The starting design is an 83-residue minibinder that lays its strands and one loop against a TonB-dependent receptor from unclassified Bacteroides, possibly a single domain of it. All structures and binding outcomes here come from computation, not measurement.

Target: MAADDAKDKESATAKISISGTIIDETTGESLAGVSVSLEGTDRTVYTDFDGKFKFSGVAPGEYTIKTTFISYKAFSSKVNAEPNKKNALNVKLKSLAM

Starting design: GIRLEYEIVKSRDPGISLEILVDLAKEVIERRLGSDEPIQRPTYRIGDYDLNVMVDKKLRVIINAADINTKLSLARVRFRVVN

Backbone model:
Amino acid sequence: MAADDAKDKESATAKISISGTIIDETTGESLAGVSVSLEGTDRTVYTDFDGKFKFSGVAPGEYTIKTTFISYKAFSSKVNAEPNKKNALNVKLKSLAM
Amino acid sequence: GIRLEYEIVKSRDPGISLEILVDLAKEVIERRLGSDEPIQRPTYRIGDYDLNVMVDKKLRVIINAADINTKLSLARVRFRVVN
């Protein structure tokens, strides 16, 4: 099913967000300061002290979220930003060493 | 001056100086107070360490330190301003 069936809905896309929470996969600790990039745009944000990030004002479409963080493996995941759905990710990062 | 309390979340390297991390946390808080910057540049390099630093609106700081060569996590310390 097409997620974007009207251009008029695209003109109101300032309300669409992509968000998520990033934790250490092993310890469950929320990770602050993780660099989160929205591929295909120049947008980069950082996770807050609860491990949360948010991209606001996102046009509908398919994006790739990429993360980099000190001492953790890089992560990449697709997200389909749709106006009538939650666009939220739960990201678990693997440390470089155990 | 600014007085901080801290919590060591993780420490794997007794050689890393907490005093250096405290001084960095104070510097970052001072810059946050003097500017309405929405995002800090979170990565620093001091000696043989890579440091990731975040400060929020409540002037809480978290510093992650890694060995520049191995990339292994050496310390994670949280700081708060004492009122």

The binder's third and fourth strands cover the target's Phe49 and Ile70, its loop hydrogen-bonds to target Ser71, and its fifth strand pairs two arginines with target Glu29. Each trial edits the parent sequence, the best binder so far.

## Trial 1

Binder Ile39, on strand 2, has no steady contact, while Asn64, on strand 4, rests against target Ile70. Should we expect Ile39→Leu and Asn64→Leu to change predicted binding?

Yes, greatly for the worse, so the parent stays. No reliable pose emerges. Position 64 may need a polar group despite its hydrophobic neighbor.

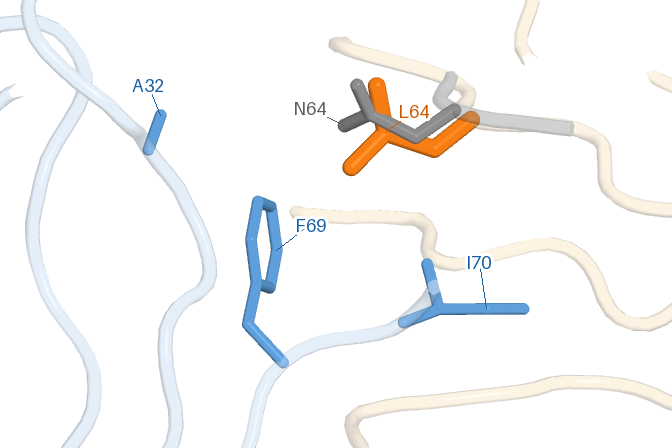
Asn64→Leu near target Phe69 and Ile70, with the old side chain gray, the new orange and target residues blue. Only one of the repeated predictions is pictured each time, with dashes for its possible hydrogen bonds; some don't hold up in repeat predictions, and the text doesn't count them.

## Trial 2

Binder Ile62, on strand 4, touches target Phe49. Arg76, on strand 5, forms a salt bridge with target Glu29 and a hydrogen bond with Tyr72. Do Ile62→Asp and Arg76→Gln leave the target more firmly bound in the model?

No, far less firmly, and both are dropped. The binder's placement becomes uncertain. Putting a charge beside an aromatic ring and removing a salt bridge could each be costly.

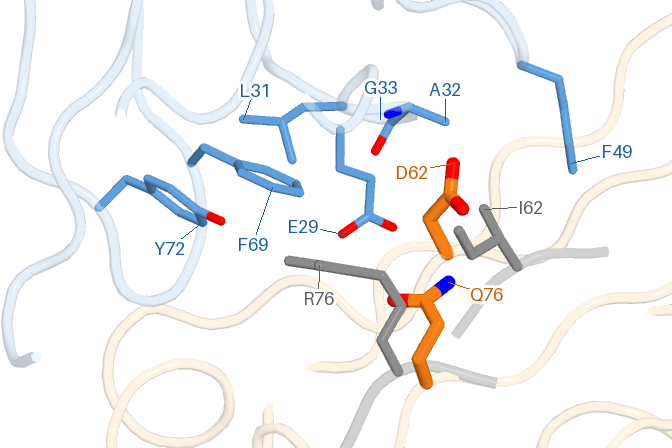
Ile62→Asp and Arg76→Gln, laid onto the earlier pose, near target Glu29, Phe49 and Tyr72.

## Trial 3

Binder Asn52, on strand 3, hydrogen-bonds to the target's Gly33 backbone and touches its Phe69 and Ile70. Ile62 meets target Phe49. Are Asn52→His and Ile62→Val deleterious to predicted binding?

No, they are advantageous, and both enter the parent sequence. His52 lies against target Ile70, and Val62 keeps Phe49. Binder Val9 and Arg41 gain target Glu29 and Tyr46 respectively, though Arg78 loses its salt bridge. The smaller valine may let the sheet settle differently.

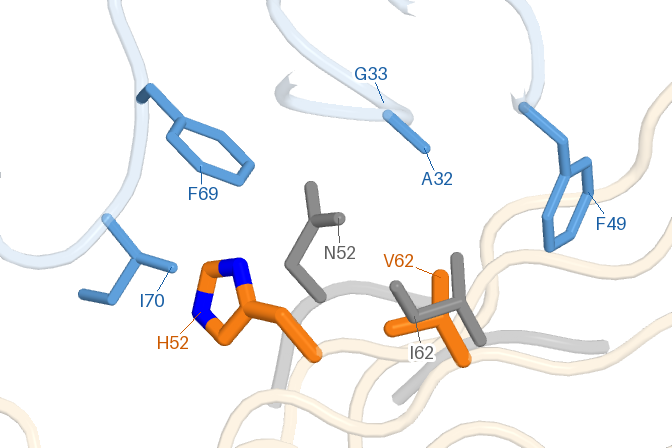
Asn52→His and Ile62→Val near target Gly33, Phe49 and Ile70.

## Trial 4

On the binder's strand 4, Val61 grazes target Phe49 and Asn64 touches target Ile70. Do Val61→Glu and Asn64→Leu strengthen or weaken the modelled complex?

They weaken it severely, leaving no dependable pose, and are discarded. Leu64 has now appeared in two large setbacks, which casts suspicion on it, although glutamate could also unsettle the strand.

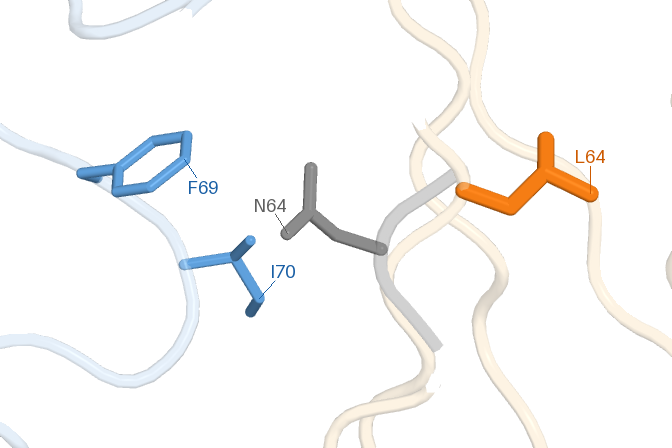
Asn64→Leu, laid onto the earlier pose, beside target Phe69 and Ile70.

## Trial 5

Binder Arg41, on strand 2, hydrogen-bonds to target Tyr46, and Asn64 touches target Ile70. Arg78, on strand 5, bonds to the backbone of target Ser30 and Phe49. Would Arg41→Ile, Asn64→Asp and Arg78→Lys disrupt predicted binding?

No, they enhance it, and all three are kept. Ile41 covers target Gly33 and Tyr46, Lys78 lies against Phe49, and Asp64 only brushes Phe69. Binder Arg80 also reaches target Phe49 as Asp56 leaves it. Nonpolar packing may outweigh the lost hydrogen bonds, but no edit can be credited alone.

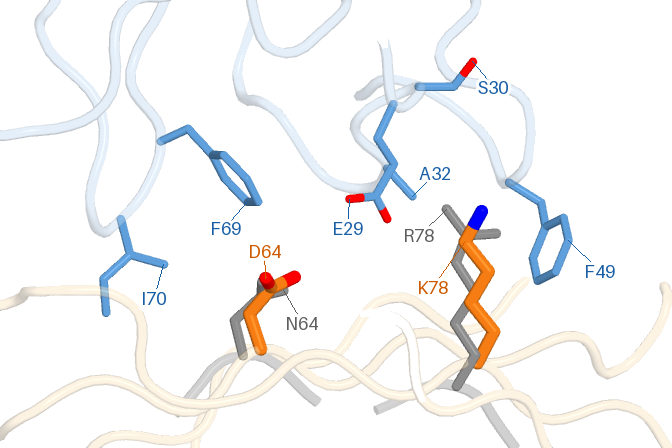
Arg78→Lys and Asn64→Asp near target Ser30, Phe49 and Phe69.

## Trial 6

Binder Lys10, on strand 1, skims target Tyr72, and Leu74, on strand 5, has no lasting contact. Do Lys10→Arg and Leu74→Val hurt or help computed binding?

They hurt badly, and neither is retained. Arg10 hydrogen-bonds to target Tyr72 and Val74 stays clear, but binder Val9, Ile39 and Ile41 each lose a contact. The new bond may come at the price of packing elsewhere.

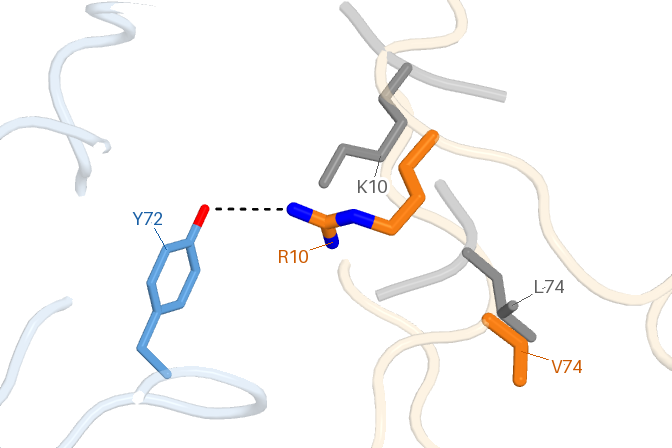
Lys10→Arg and Leu74→Val, with target Tyr72.

## Trial 7

Binder Gln40, on strand 2, makes no steady contact. In the loop, Lys71 bonds through backbone to target Ser71, and Leu72 touches target Leu96 and Met98. Should Gln40→Ile, Lys71→Pro and Leu72→Asn leave predicted binding intact?

No, it changes much for the worse, so the parent stands. Pro71 and Asn72 preserve those contacts, yet binder Ile39, Ile41 and Arg80 each lose one. A stiffer, less hydrophobic loop might shift the sheet.

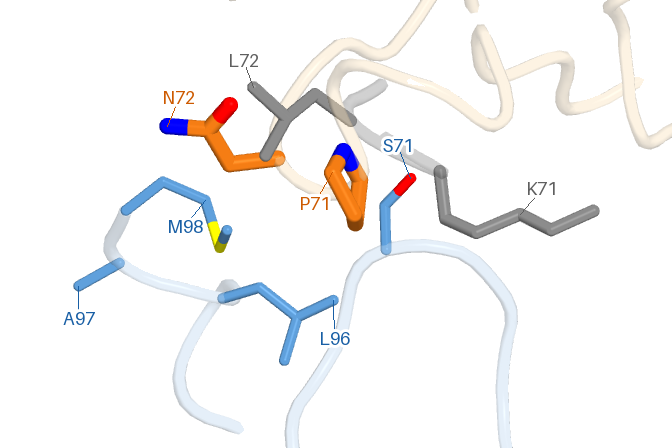
Lys71→Pro and Leu72→Asn near target Ser71, Leu96 and Met98.

## Trial 8

Neither Pro42, on the binder's strand 2, nor Leu51, on strand 3, now touches the target steadily. Is the target predicted to be held more firmly after Pro42→Leu and Leu51→Ile?

Yes, more firmly, and both carry forward. Neither new residue makes a steady contact, so the interface offers no explanation. Replacing proline and adding a β-branched residue may stabilize the binder's sheet.

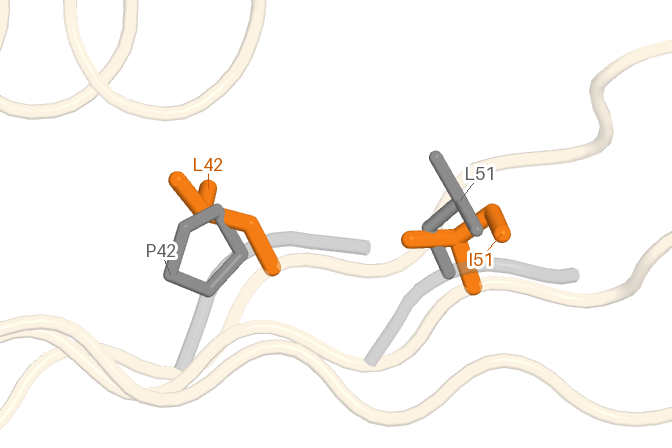
Pro42→Leu and Leu51→Ile, with no target residue close enough to draw.

## Trial 9

On the binder's strand 3, His52 now bonds to the target's Gly33 backbone and touches its Phe69 and Ile70, while Asp56 grazes target Phe49. Are His52→Asp and Asp56→Met deleterious in the model?

Yes, strongly, and they are set aside. No clear pose remains. Unlike asparagine or histidine, aspartate cannot ordinarily donate a side-chain hydrogen bond, which may matter here.

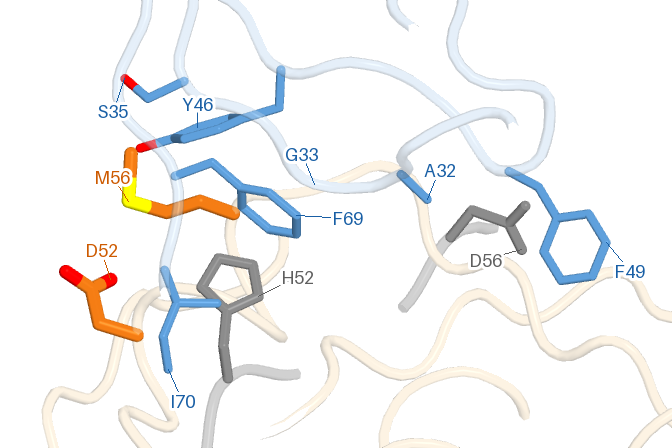
His52→Asp and Asp56→Met, laid onto the earlier pose, near target Gly33, Phe49 and Ile70.

## Trial 10

Binder Ile39 lies against target Tyr46 and Asp48, Val62 meets target Ala32 and Phe49, and Thr70, in the loop, has no steady partner. Do Ile39→Leu, Val62→Trp and Thr70→Tyr strengthen or weaken the predicted complex?

They weaken it greatly and are rejected. The pose becomes unreliable. Tryptophan is probably too bulky where valine and isoleucine fit, though Leu39 also featured in an earlier setback.

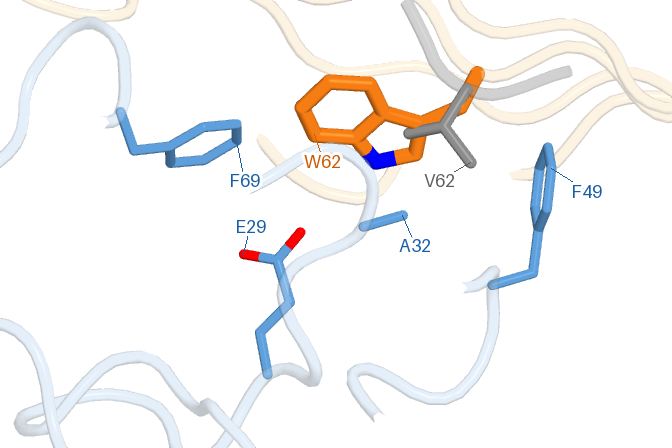
Val62→Trp near target Ala32 and Phe49.

## Trial 11

Binder Lys10 now lacks a steady contact. On strand 4, Asp64 brushes target Phe69 and Ile70, and Ala66 rests on that isoleucine. Would Lys10→Gln, Asp64→Asn and Ala66→Gly disrupt modelled binding?

Yes, severely, so the parent is unchanged. Asn64 packs against target Ile70, but Gly66 hardly reaches it, and binder His52 loses its hydrogen bond. Glycine may both remove useful packing and loosen the strand.

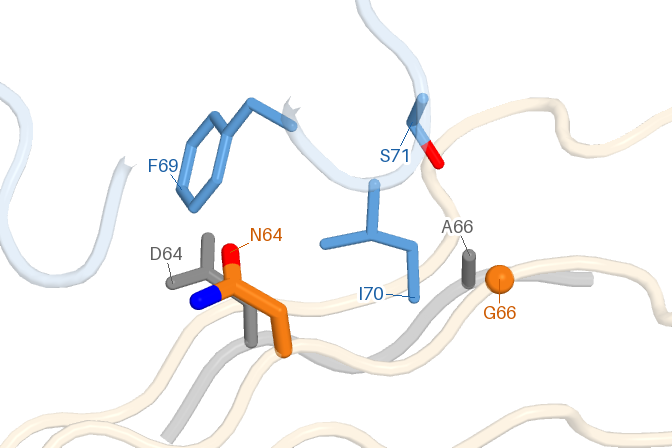
Asp64→Asn and Ala66→Gly near target Phe69, Ile70 and Ser71.

## Trial 12

Binder Lys10 has no steady partner, and Val61 only skims target Phe49. Do Lys10→Met and Val61→Tyr hurt or help predicted binding?

They hurt greatly and are dropped, with no trustworthy pose to inspect. Both replacements of Val61 have accompanied large losses, so this β-branched residue may support the fold.

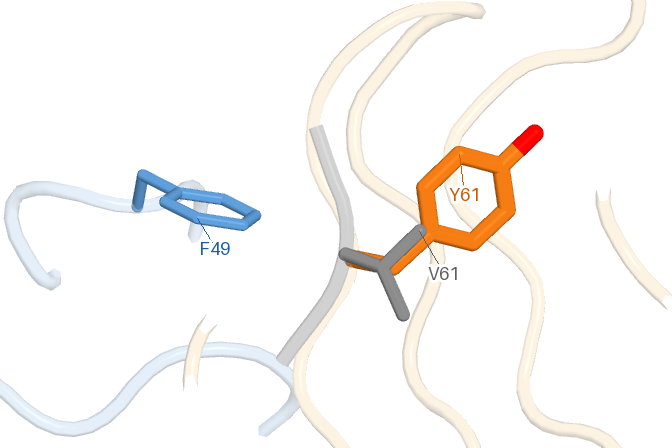
Val61→Tyr beside target Phe49.

## Trial 13

Binder Ile41 covers target Gly33 and Tyr46, while Arg76 engages target Glu29 and Tyr72. Should we expect Ile41→Ser and Arg76→Val to change computed binding?

Yes, far for the worse, and the parent remains. The model cannot place the binder with confidence. Serine offers little nonpolar surface, and valine, like glutamine earlier, cannot form the salt bridge. Either loss could be responsible.

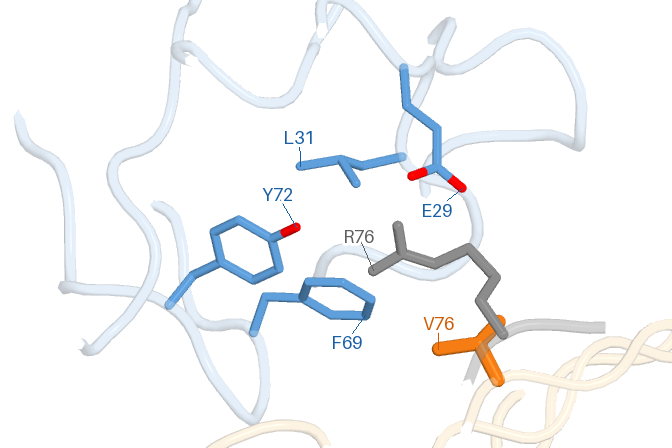
Arg76→Val near target Glu29 and Tyr72.

## Trial 14

Binder Ala66 touches target Ile70, and the binder's Thr70 makes no lasting contact. Do Ala66→Val and Thr70→Glu give a firmer predicted hold?

No, a much looser one, so neither stays. Val66 still meets target Ile70 and binder Arg60 gains a salt bridge to target Asp50, but Ile41 and His52 both lose target Gly33. The larger valine may prop the surfaces apart.

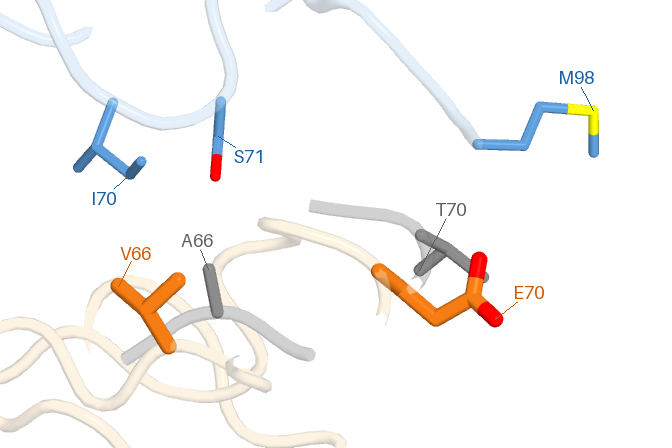
Ala66→Val and Thr70→Glu near target Ile70, Ser71 and Met98.

## Trial 15

Binder Asp50, on strand 3, grazes target Ile70, and Arg60, on strand 4, lies against target Phe49. Are Asp50→Glu and Arg60→Phe deleterious to predicted binding?

Yes, highly, and both are discarded. No convincing pose is found. Arginine may suit a phenylalanine flanked by the target's Asp48 and Asp50 better than an uncharged ring does.

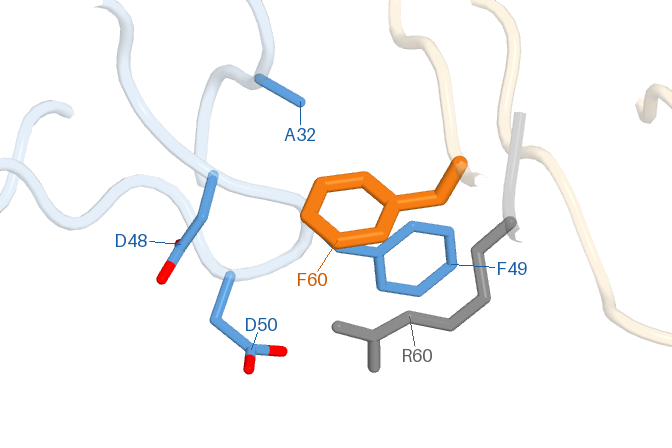
Arg60→Phe, laid onto the earlier pose, near target Asp48, Phe49 and Asp50.

## Trial 16

Binder Ile39 touches target Tyr46 and Asp48, while Asp64 lightly contacts target Phe69 and Ile70. Do Ile39→Met and Asp64→Glu strengthen or weaken the modelled complex?

They weaken it greatly and are not kept. Met39 trades target Tyr46 for Phe49, Glu64 packs against Phe69 and Ile70, and binder His52 loses target Gly33. The longer side chains may push the sheet out of position.

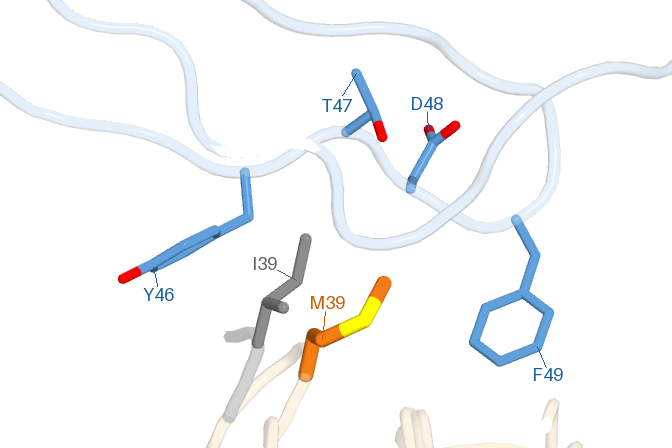
Ile39→Met near target Tyr46, Asp48 and Phe49.

## What the target wants

The best design comes from trial 8 and carries Arg41→Ile, Pro42→Leu, Leu51→Ile, Asn52→His, Ile62→Val, Asn64→Asp and Arg78→Lys. It is predicted to bind far better than the start, with a confidently modelled interface.

Final design: GIRLEYEIVKSRDPGISLEILVDLAKEVIERRLGSDEPIQILTYRIGDYDIHVMVDKKLRVVIDAADINTKLSLARVKFRVVN

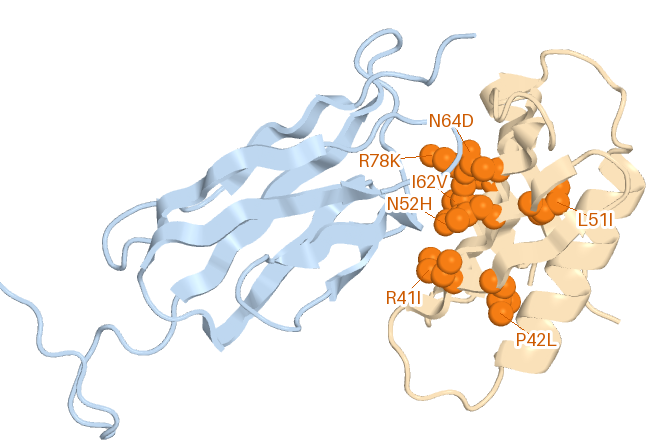
The final complex, with the target pale blue, the binder pale orange and changed side chains as orange spheres.

Because edits always came in groups, advice on single positions is inferred. The predictions favor nonpolar cover of the target's Ala32, Gly33, Tyr46 and Phe49 by binder Ile39, Ile41, Met54 and Val62, with the long, basic Arg60, Lys78 and Arg80 also surrounding that phenylalanine. They favor a hydrogen-bonding His52 at target Gly33, Arg76 at target Glu29 and Tyr72, and a loop that keeps its backbone bonds to target Ser71. Near target Ile70, they prefer alanine at binder position 66 and a short polar residue at 64.

They disfavor removing Arg76, putting charge or bulk at 62, enlarging 64 or 66, and gaining a peripheral contact at the expense of those with target Gly33.